# Covering the N-terminal helices of an M24 peptidase domain with a minibinder

The surface in question is a patch formed mainly by two helices near the start of the target, with neighbouring loops at its edges. It is greasy along one stretch and polar or charged along another. The target is a peptidase M24 domain-containing protein from the Parcubacteria group, and the sequence shown may be only one domain of it.

Target sequence: MPFYALPVIQELRAVKSAREVAFIVRAQRTNEMVLNEVVRKLKLGVSEIQLARFIVARFKHYGVKALAFEPIVAFGKGSADIHHWATKARLKKNQVVMFDFGCTVNNFCSDMTRTFWFGEPTKKFKRVYGAVLTAQKKALKLLISGEKRADKIDISARKFLHKKFGKSKFTHGLGHGIGTAIHEWPNFKPASTDILPVGCVMTVEPGVYLPGWGGVRIEDLVLVKSHGIRNLTCVPKDINSVVI

The binder is a 71-residue minibinder.

Starting binder sequence: MSEEVREFSLALFKEARRQIFLSGREKFGRFRRVFRRVARSEGVSLESLLRELREEYPDISAEEVDRLLRD

Modelled complex:
């Protein structure tokens, strides 16, 4: 393929216009409103399915015509399954609550994961959550400094988490491009050759998944700029903000 | 034009069409500039390239070609 091959078309899609960024931002703000509302529904005995249905209903209330994907609501041990579907499991005290959902505005997707603790946080939760947040900050720091190599950004978070928890505990990519498709080029993954174009919107979503206990994932959307980034996600993620 | 150039030009056109329907014409100039590079590499005008593309792929309308030529 000549110099005007597949990478040119991928870049034309990946580089967002100001209008396209505005649609993504509006989708993200709607997502944040729904996240705030569903967190207020956390109480002993509420089920994952009840909360998933609530999320769908609130998006419908705000005029969202389609979700970007099926909402993930995962309590406790269920949150260790990266692909967890909402079940009849009911919320118990002292466990992880993970929400991962997205909607569309003008066909452009949002994507957001936040992990909460319901009850009195344990040393284990503080350690796992703190490590995932630190991993995300490492990746964000590289993006802010102007790093455009997807593999370098991915490994900054991955190496840190693998050293602390082992390779099997974080196996998905650090993030992906987003637009009208929930998953677009570029991709943060090991050995990626992707170079981030200025104007692309990326997820940054490190996670640690511990079978028998649960998982933590923290996901933001960022707009890649010539110098630095714009974080398109406004939901707090410090540990005090996630203890319910 | 070669088969590779046809396949690329069609993919580029489909992406341009998608952008019009989803987010308007804000990025249309970028698509036109890439089409001009292809035309230059083939030794033809942009108009000739796009009309040849339409002859090969009848789902492309004359109106769509004219829109690319106009701006």
């Amino acid at each position: 393929m000549p110099f005007y091959a597949l990478p040119v078309i991928q870049e034309l899609r990946a580089v967002k216009s100001a209008r396209e960024v505005a649609f993504i931002v509006r989708a993200q703000r709607t997502n944040e409103m729904v996240l705030n509302e569903v967190v207020r529904k956390l109480k002993l005995g509420v089920s994952e399915i009840q909360l998933a249905r609530f999320i769908v209903a609130r998006f419908k209330h705000y005029g969202v015509k389609a979700l970007a994907f099926e909402p993930i609501v995962a309590f406790g041990k269920g949150s260790a399954d990266i692909h967890h579907w909402a079940t009849k499991a009911r919320l118990k005290k002292n466990q992880v609550v993970m929400f991962d959902f997205g909607c569309t505005v003008n066909n452009f997707c949002s994507d957001m994961t936040r992990t909460f603790w319901f009850g009195e946080p344990t040393k284990k939760f503080k350690r796992v959550y703190g490590a995932v947040l630190t991993a995300q900050k490492k990746a964000l720091k590289l993006l802010i400094s102007g790093e455009k190599r997807a593999d370098k950004i991915d490994i900054s978070a991955r190496k840190f988490l693998h050293k602390k928890f082992g390779k099997s505990k974080f196996t998905h990519g650090l993030g992906h491009g987003i637009g009208t498709a929930i998953h677009e080029w570029p991709n943060f993954k090991p050995a990626s050759t992707d170079i981030l174009p200025v104007g692309c919107v990326m997820t940054v979503e490190p996670g640690v998944y511990l079978p028998g206990w649960g998982g933590v994932r923290i996901e933001d959307l960022v707009l890649v700029k010539s110098h630095g980034i714009r974080n398109l996600t406004c939901v707090p993620k410090d540990i005090n903000s996630v203890v319910i | 034009m070669s088969e590779e150039v046809r396949e690329f030009s069609l993919a580029l056109f489909k992406e341009a069409r998608r952008q019009i329907f989803l987010s308007g014409r804000e990025k249309f100039g970028r698509f036109r500039r890439v089409f001009r590079r292809v035309a230059r590499s083939e030794g033809v005008s942009l108009e000739s390239l796009l009309r040849e593309l339409r002859e090969e792929y009848p789902d492309i309308s004359a109106e769509e070609v004219d829109r690319l030529l106009r701006d």

Both the structures and the outcomes below are computed: they record how a prediction model sees the interface, and nothing was measured at the bench.

On the target, Y4, A5, V8, I9 and L12 supply the nonpolar stretch, while R13, S17, R19, E20 and T180 supply polar and charged groups. In the starting model, binder helix 1 set V5, F8 and L12 against the greasy stretch. Further along it, E15 formed a salt bridge with target R13, R18 hydrogen-bonded to T180, and L22 lay against N107 and T180. The loop after helix 1 placed S23, E26 and K27 among S17, R19 and E20. Helix 2 added R30, F31, V34, R37 and V38.

## Trial 1: L12F, L22K, V38F, E52R

This trial combined L12F and L22K on helix 1, V38F on helix 2 and E52R on helix 3. The modelled interaction got much weaker, and the starting design remained the parent sequence. L12 had touched target I9, L22 had touched N107 and T180, and V38 had touched Y4; E52 had no steady contact. The variant could not be placed with confidence, so its new contacts are unknown. One possible reason is that K22 put a charge where a nonpolar side chain had been.

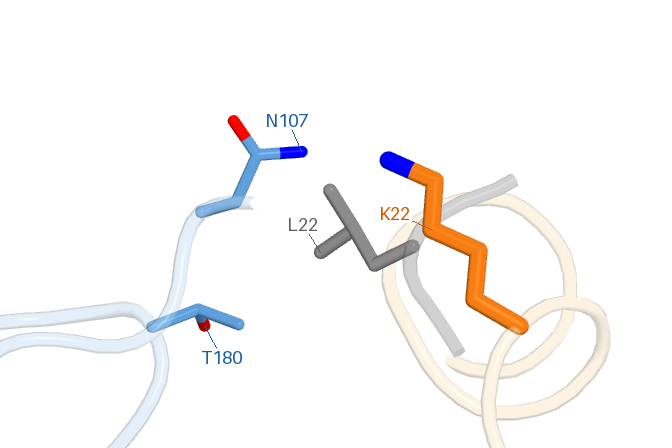
Close-up of L22K, with the old side chain in gray, the new one in orange and target residues N107 and T180 in blue. Each close-up shows one of several predicted models, with close polar atoms joined by dashes; the discussion ignores those that don't recur across predictions.

## Trial 2: A11H, E15D, R18Q, S23N

Here A11H, E15D and R18Q fell on helix 1 and S23N in the loop that follows. The modelled interaction became much weaker, and the parent sequence was kept. E15 had paired with target R13, R18 had hydrogen-bonded to T180, and S23 to E20, while A11 only grazed I9. No reliable placement replaced these contacts. D15 keeps the negative charge, but its side chain is shorter, which may have cost it the reach to R13.

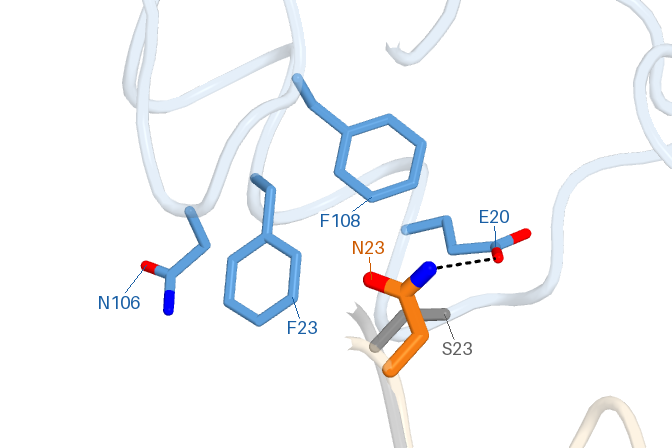
Close-up of S23N, with target residues E20, F23, N106 and F108.

## Trial 3: R25F, R33K

The two mutations were R25F, in the loop, and R33K, on helix 2. The modelled interaction got stronger, and both were carried forward. Neither position had a steady target contact before or after. Elsewhere, V38 gained a contact with target F3 and F8 lost one with A5. These small shifts don't explain the gain.

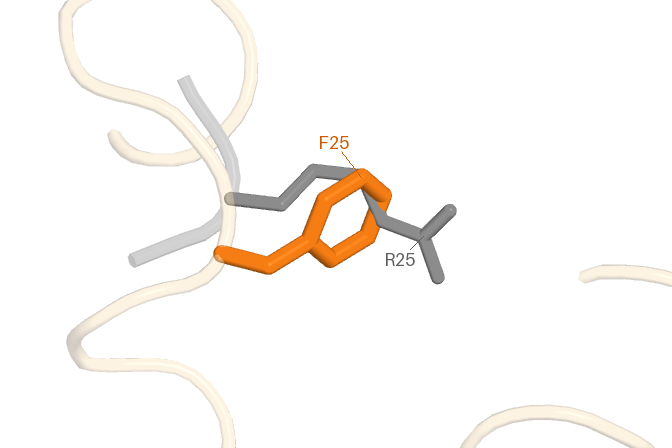
Close-up of R25F, where no target residue is close enough to be drawn.

## Trial 4: F8L, E15M, E26D, R37I

F8L and E15M changed helix 1, E26D the loop and R37I helix 2. The result was a much weaker modelled interaction, so the parent sequence stood. F8 had covered target Y4, V8 and I9; E15 had paired with R13; E26 had hydrogen-bonded to S17; R37 had rested on F3. The model gave no trustworthy position for the replacements. M15 has no charge to offer R13, a likely part of the loss, though four mutations came together.

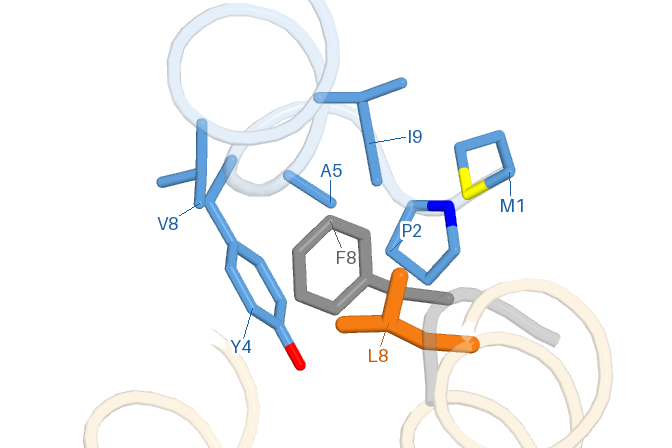
Close-up of F8L, with target residues M1, P2, Y4, A5, V8 and I9.

## Trial 5: R18E, R30N

This pair joined R18E on helix 1 to R30N on helix 2. The modelled interaction weakened, though less severely than in trial 4, and the parent sequence was retained. R18 had sat near target R13, a like charge, while hydrogen-bonding to T180. E18 formed a salt bridge with R13 instead, but the T180 bond was gone. R30 had bonded to the backbone of V15, whereas N30 only grazed L12. Asparagine's shorter side chain may explain that second loss; the trial doesn't separate the two.

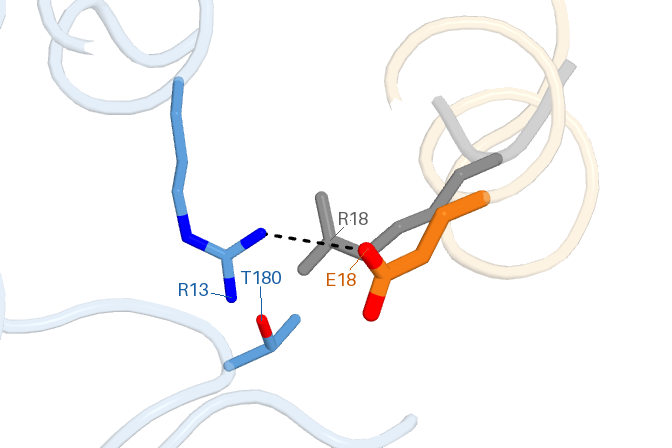
Close-up of R18E, with target residues R13 and T180.

## Trial 6: V5A, F8M, V34A

V5A and F8M sat on helix 1, and V34A on helix 2. The modelled interaction got stronger, and all three mutations joined the parent sequence. V5 had touched target Y4 and V34 had touched V8; neither alanine kept a steady contact. M8 lay against Y4, A5 and V8, where F8 had met Y4, V8 and I9. Elsewhere E7 gained P2, while R37 and V38 lost F3. Methionine is nonpolar and flexible, so it plausibly suits this greasy patch, but the trial doesn't isolate it.

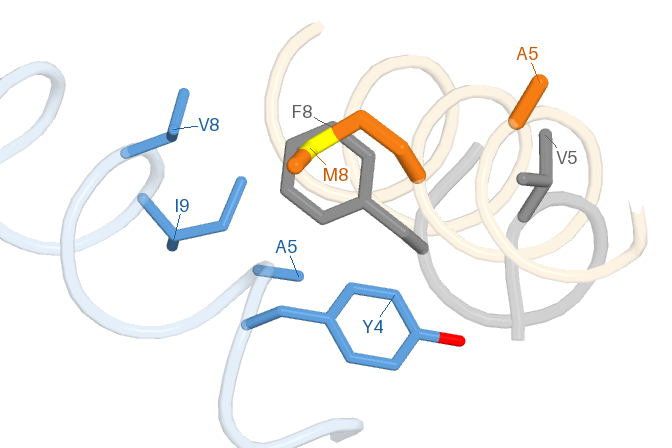
Close-up of F8M and V5A, with target residues Y4, A5, V8 and I9.

## Trial 7: A11M, E15K, R18N, E26H

A11M, E15K and R18N altered helix 1, and E26H altered the loop. The modelled interaction was much weaker, and the parent sequence did not change. A11 had touched target I9, E15 had paired with R13, R18 had bonded to T180, and E26 had bonded to S17 and the backbone of R19. The variant's own pose was too uncertain to read. K15 would bring a positive charge towards the positive R13, a probable source of repulsion.

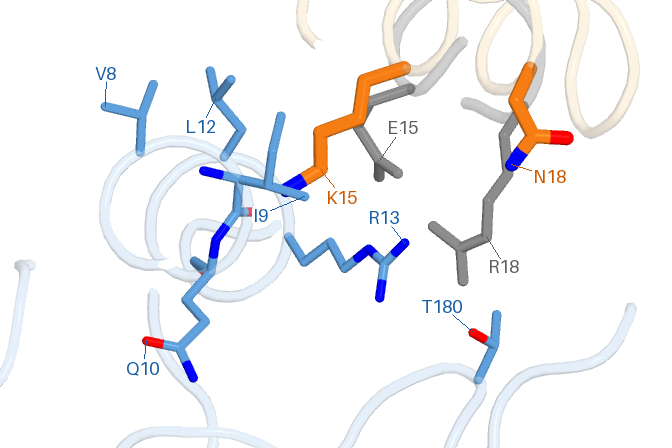
Close-up of E15K and R18N, laid onto the earlier design's pose, with target residues V8, I9, Q10, L12, R13 and T180.

## Trial 8: E4Y, G24N

The mutations were E4Y, near the start of helix 1, and G24N, in the loop. The modelled interaction got much weaker; neither was carried forward. Binder E4 had rested against target Y4, and G24 had made only slight contact with R19. What the new residues do is unclear, since the model was unsure of the pose. Asparagine is bulkier than glycine and may crowd the loop, but E4Y could equally be responsible.

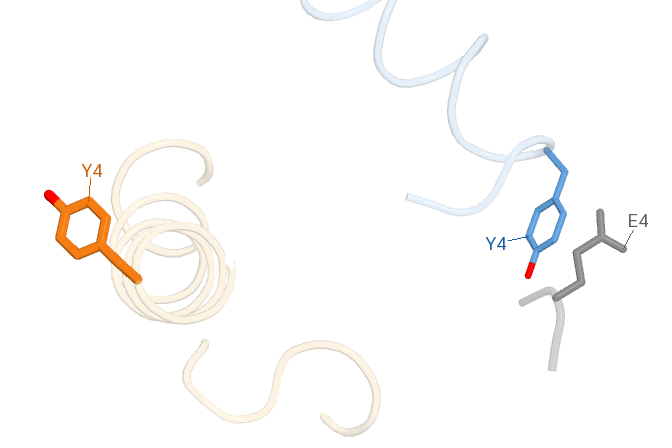
Close-up of E4Y, laid onto the earlier design's pose, with target residue Y4.

## Trial 9: E3K, F28A, R37K, R67A

This set held E3K on helix 1, F28A and R37K on helix 2, and R67A on helix 4. The modelled interaction got stronger, and all four entered the parent sequence. Position 3 grazed target Y4 both before and after, and the other three had no steady contact in either model. The backbone of S23 gained a hydrogen bond to R19, while E7 lost P2 and M8 lost V8. The contacts leave the improvement largely unexplained.

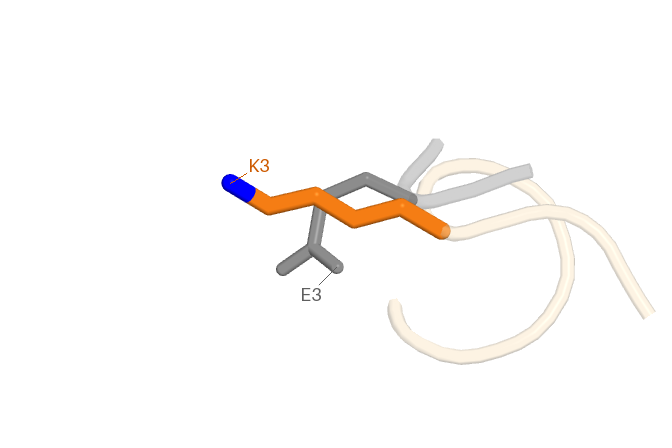
Close-up of E3K, where no target residue is close enough to be drawn.

## Trial 10: E4D, E7S, E15W

All three mutations, E4D, E7S and E15W, lay on helix 1. The modelled interaction became much weaker, and the parent sequence was kept. Binder E4 had rested on target Y4, E7 had hydrogen-bonded to that same tyrosine, and E15 had touched I9 while pairing with R13. No confident arrangement took their place. Tryptophan is uncharged and cannot restore the salt bridge to R13, which probably hurt.

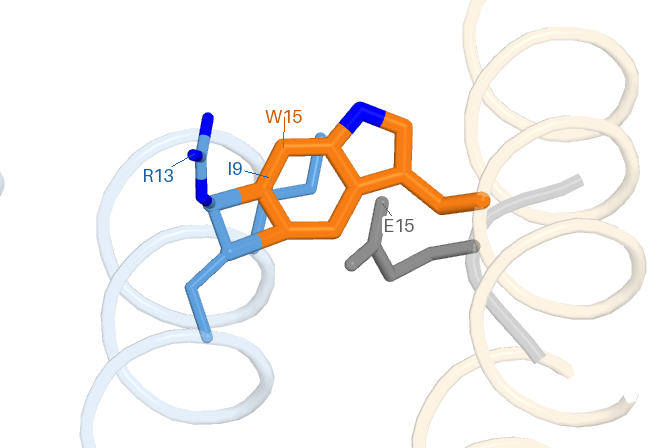
Close-up of E15W, with target residues I9 and R13.

## Trial 11: R36A, S48E

R36A changed helix 2 and S48E changed helix 3. The modelled interaction was essentially unchanged, and the parent sequence stayed as it was. Neither position had a steady target contact, before or after. The hydrogen bond from the S23 backbone to target R19 disappeared, with no clear effect on the outcome. Distance from the target probably accounts for the indifference.

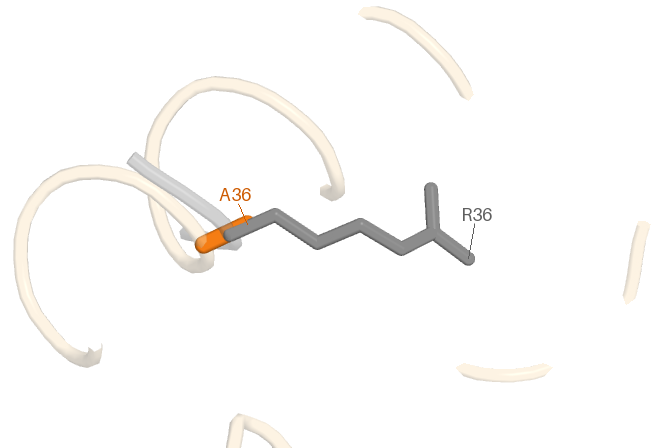
Close-up of R36A, where no target residue is close enough to be drawn.

## Trial 12: S23A, K27P

Both mutations, S23A and K27P, were in the loop. The modelled interaction got weaker, and the parent sequence was retained. S23 had hydrogen-bonded to target E20; A23 touched F108 instead, and its backbone bonded to N106 rather than R19. K27 had paired with E20 and bonded to the backbone of L12 and V15, but P27 had no steady contact. E26 also lost its contact with S17 and its bond to the R19 backbone, while M8, A11 and R18 gained contacts. Proline has no charge to offer E20, a likely contributor.

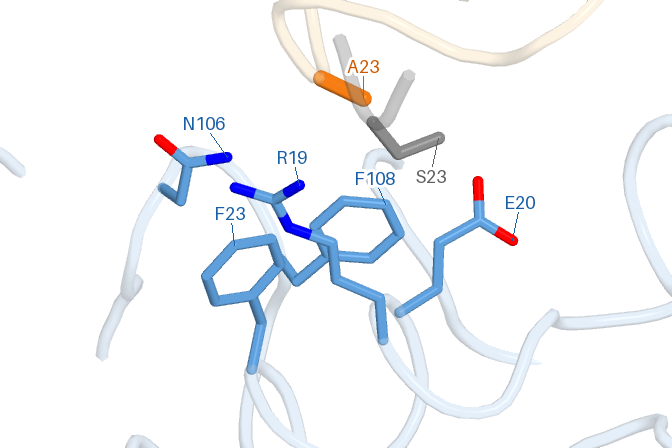
Close-up of S23A, with target residues R19, E20, F23, N106 and F108.

## Trial 13: R18L, G24A, F31M

The changes were R18L on helix 1, G24A in the loop and F31M on helix 2. The modelled interaction was much weaker, so none was carried forward. R18 had hydrogen-bonded to target T180, G24 had skimmed R19, and F31 had covered L12. The variant had no dependable pose. Leucine's side chain cannot hydrogen-bond to T180, which may be part of the reason.

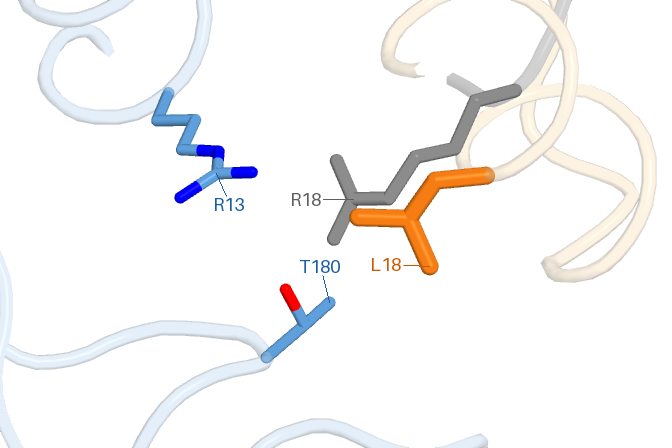
Close-up of R18L, with target residues R13 and T180.

## Trial 14: A16F, R17Q, R54Q, Y57R

A16F and R17Q were on helix 1, R54Q on helix 3 and Y57R in a loop. The modelled interaction got stronger, and the four mutations became part of the parent sequence. None of these positions touched the target steadily, before or after. The one recorded change was at L22, which gained a contact with target T180. That alone is thin evidence for why the prediction improved.

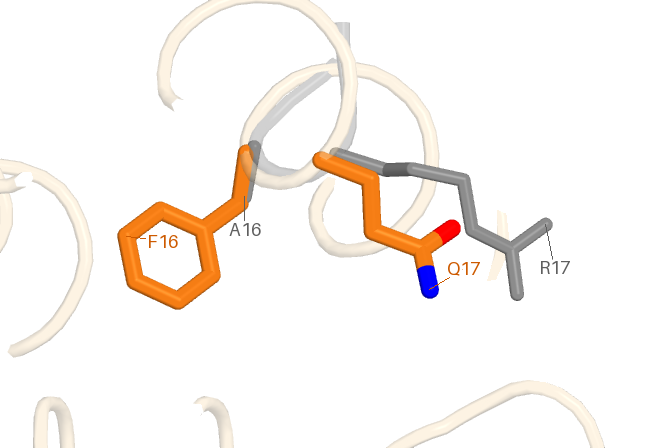
Close-up of A16F and R17Q, where no target residue is close enough to be drawn.

## Trial 15: F21A, S48E

F21A on helix 1 was paired with S48E on helix 3. The modelled interaction held steady, and the parent sequence was left alone. Neither residue had a steady target contact in either model, and no other contact changed. Both side chains appear to lie outside the interface, which fits the flat result.

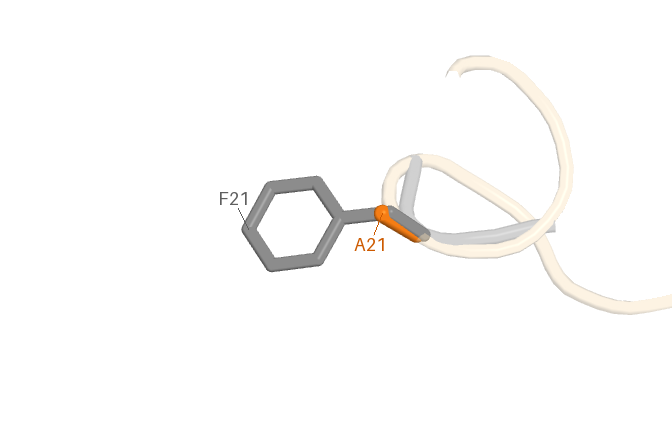
Close-up of F21A, where no target residue is close enough to be drawn.

## Trial 16: M8Q, E26R, K27I, R30Y

M8Q lay on helix 1, E26R and K27I in the loop, and R30Y on helix 2. The modelled interaction got much weaker, and the parent sequence was kept. M8 had covered target Y4 and A5, E26 had bonded to S17 and the R19 backbone, K27 had paired with E20, and R30 had touched V15. The replacements had no confident placement. Isoleucine cannot form K27's salt bridge, one probable cost among several.

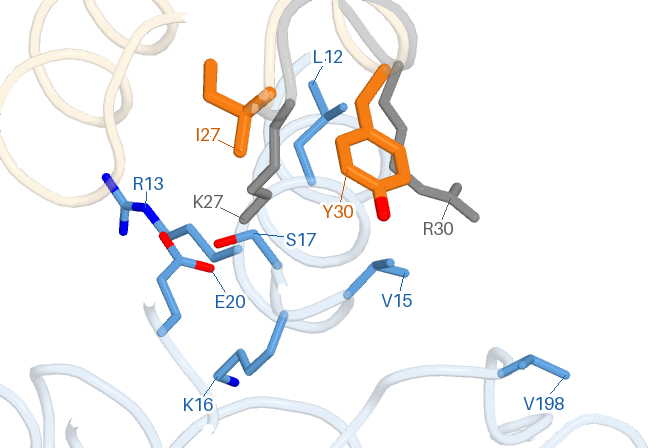
Close-up of R30Y and K27I, laid onto the earlier design's pose, with target residues L12, R13, V15, K16, S17, E20 and V198.

## The overall best design

The best design overall is the parent sequence established in trial 14. It carries thirteen mutations, its modelled interaction is far stronger than the starting design's, and its predicted interface is confident.

Final binder sequence: MSKEAREMSLALFKEFQRQIFLSGFEKAGRFRKAFRKVARSEGVSLESLLRELQEERPDISAEEVDALLRD

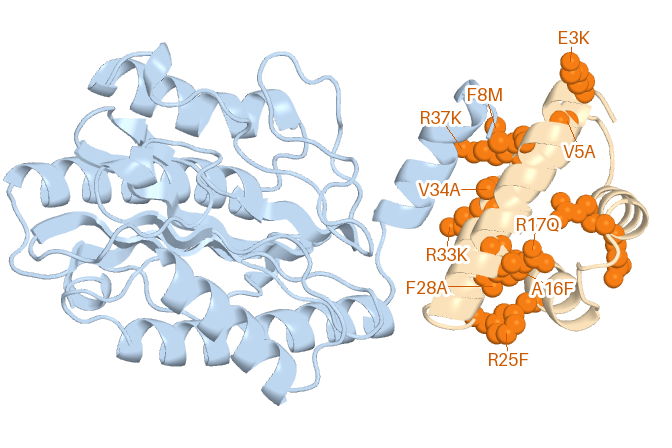
The whole final complex, with the target in pale blue, the binder in pale orange and the side chains that differ from the start as orange spheres.

## What this target wants from a binder

The predictions favor a nonpolar side chain at binder position 8, facing target Y4 and A5. Methionine was carried forward, while leucine and glutamine appeared only in much weaker groups. At position 15 they favor glutamate, opposite R13: aspartate, methionine, lysine and tryptophan all came in losing combinations. Position 18 favors arginine, which reaches T180 despite the like charge of R13 nearby.

In the loop, the favored set is S23, G24, E26 and K27, with K27 pairing with E20 and E26 meeting S17 and the R19 backbone. On helix 2, R30 and F31 look worth keeping near V15 and L12, as does L22 on helix 1 near N107 and T180. Every replacement tried at these positions came in a weaker group, so the pattern is suggestive, but no single residue's share is proven.

The changes to avoid are lost or reversed charges at 15 and 27, and polar or charged groups at 8 and 22. Contact count alone is a poor guide: V5A and V34A gave up contacts within a stronger group. Positions facing away from the target are freer, as R36A, S48E and F21A suggest, and several of the gains came with mutations there that the contacts cannot explain.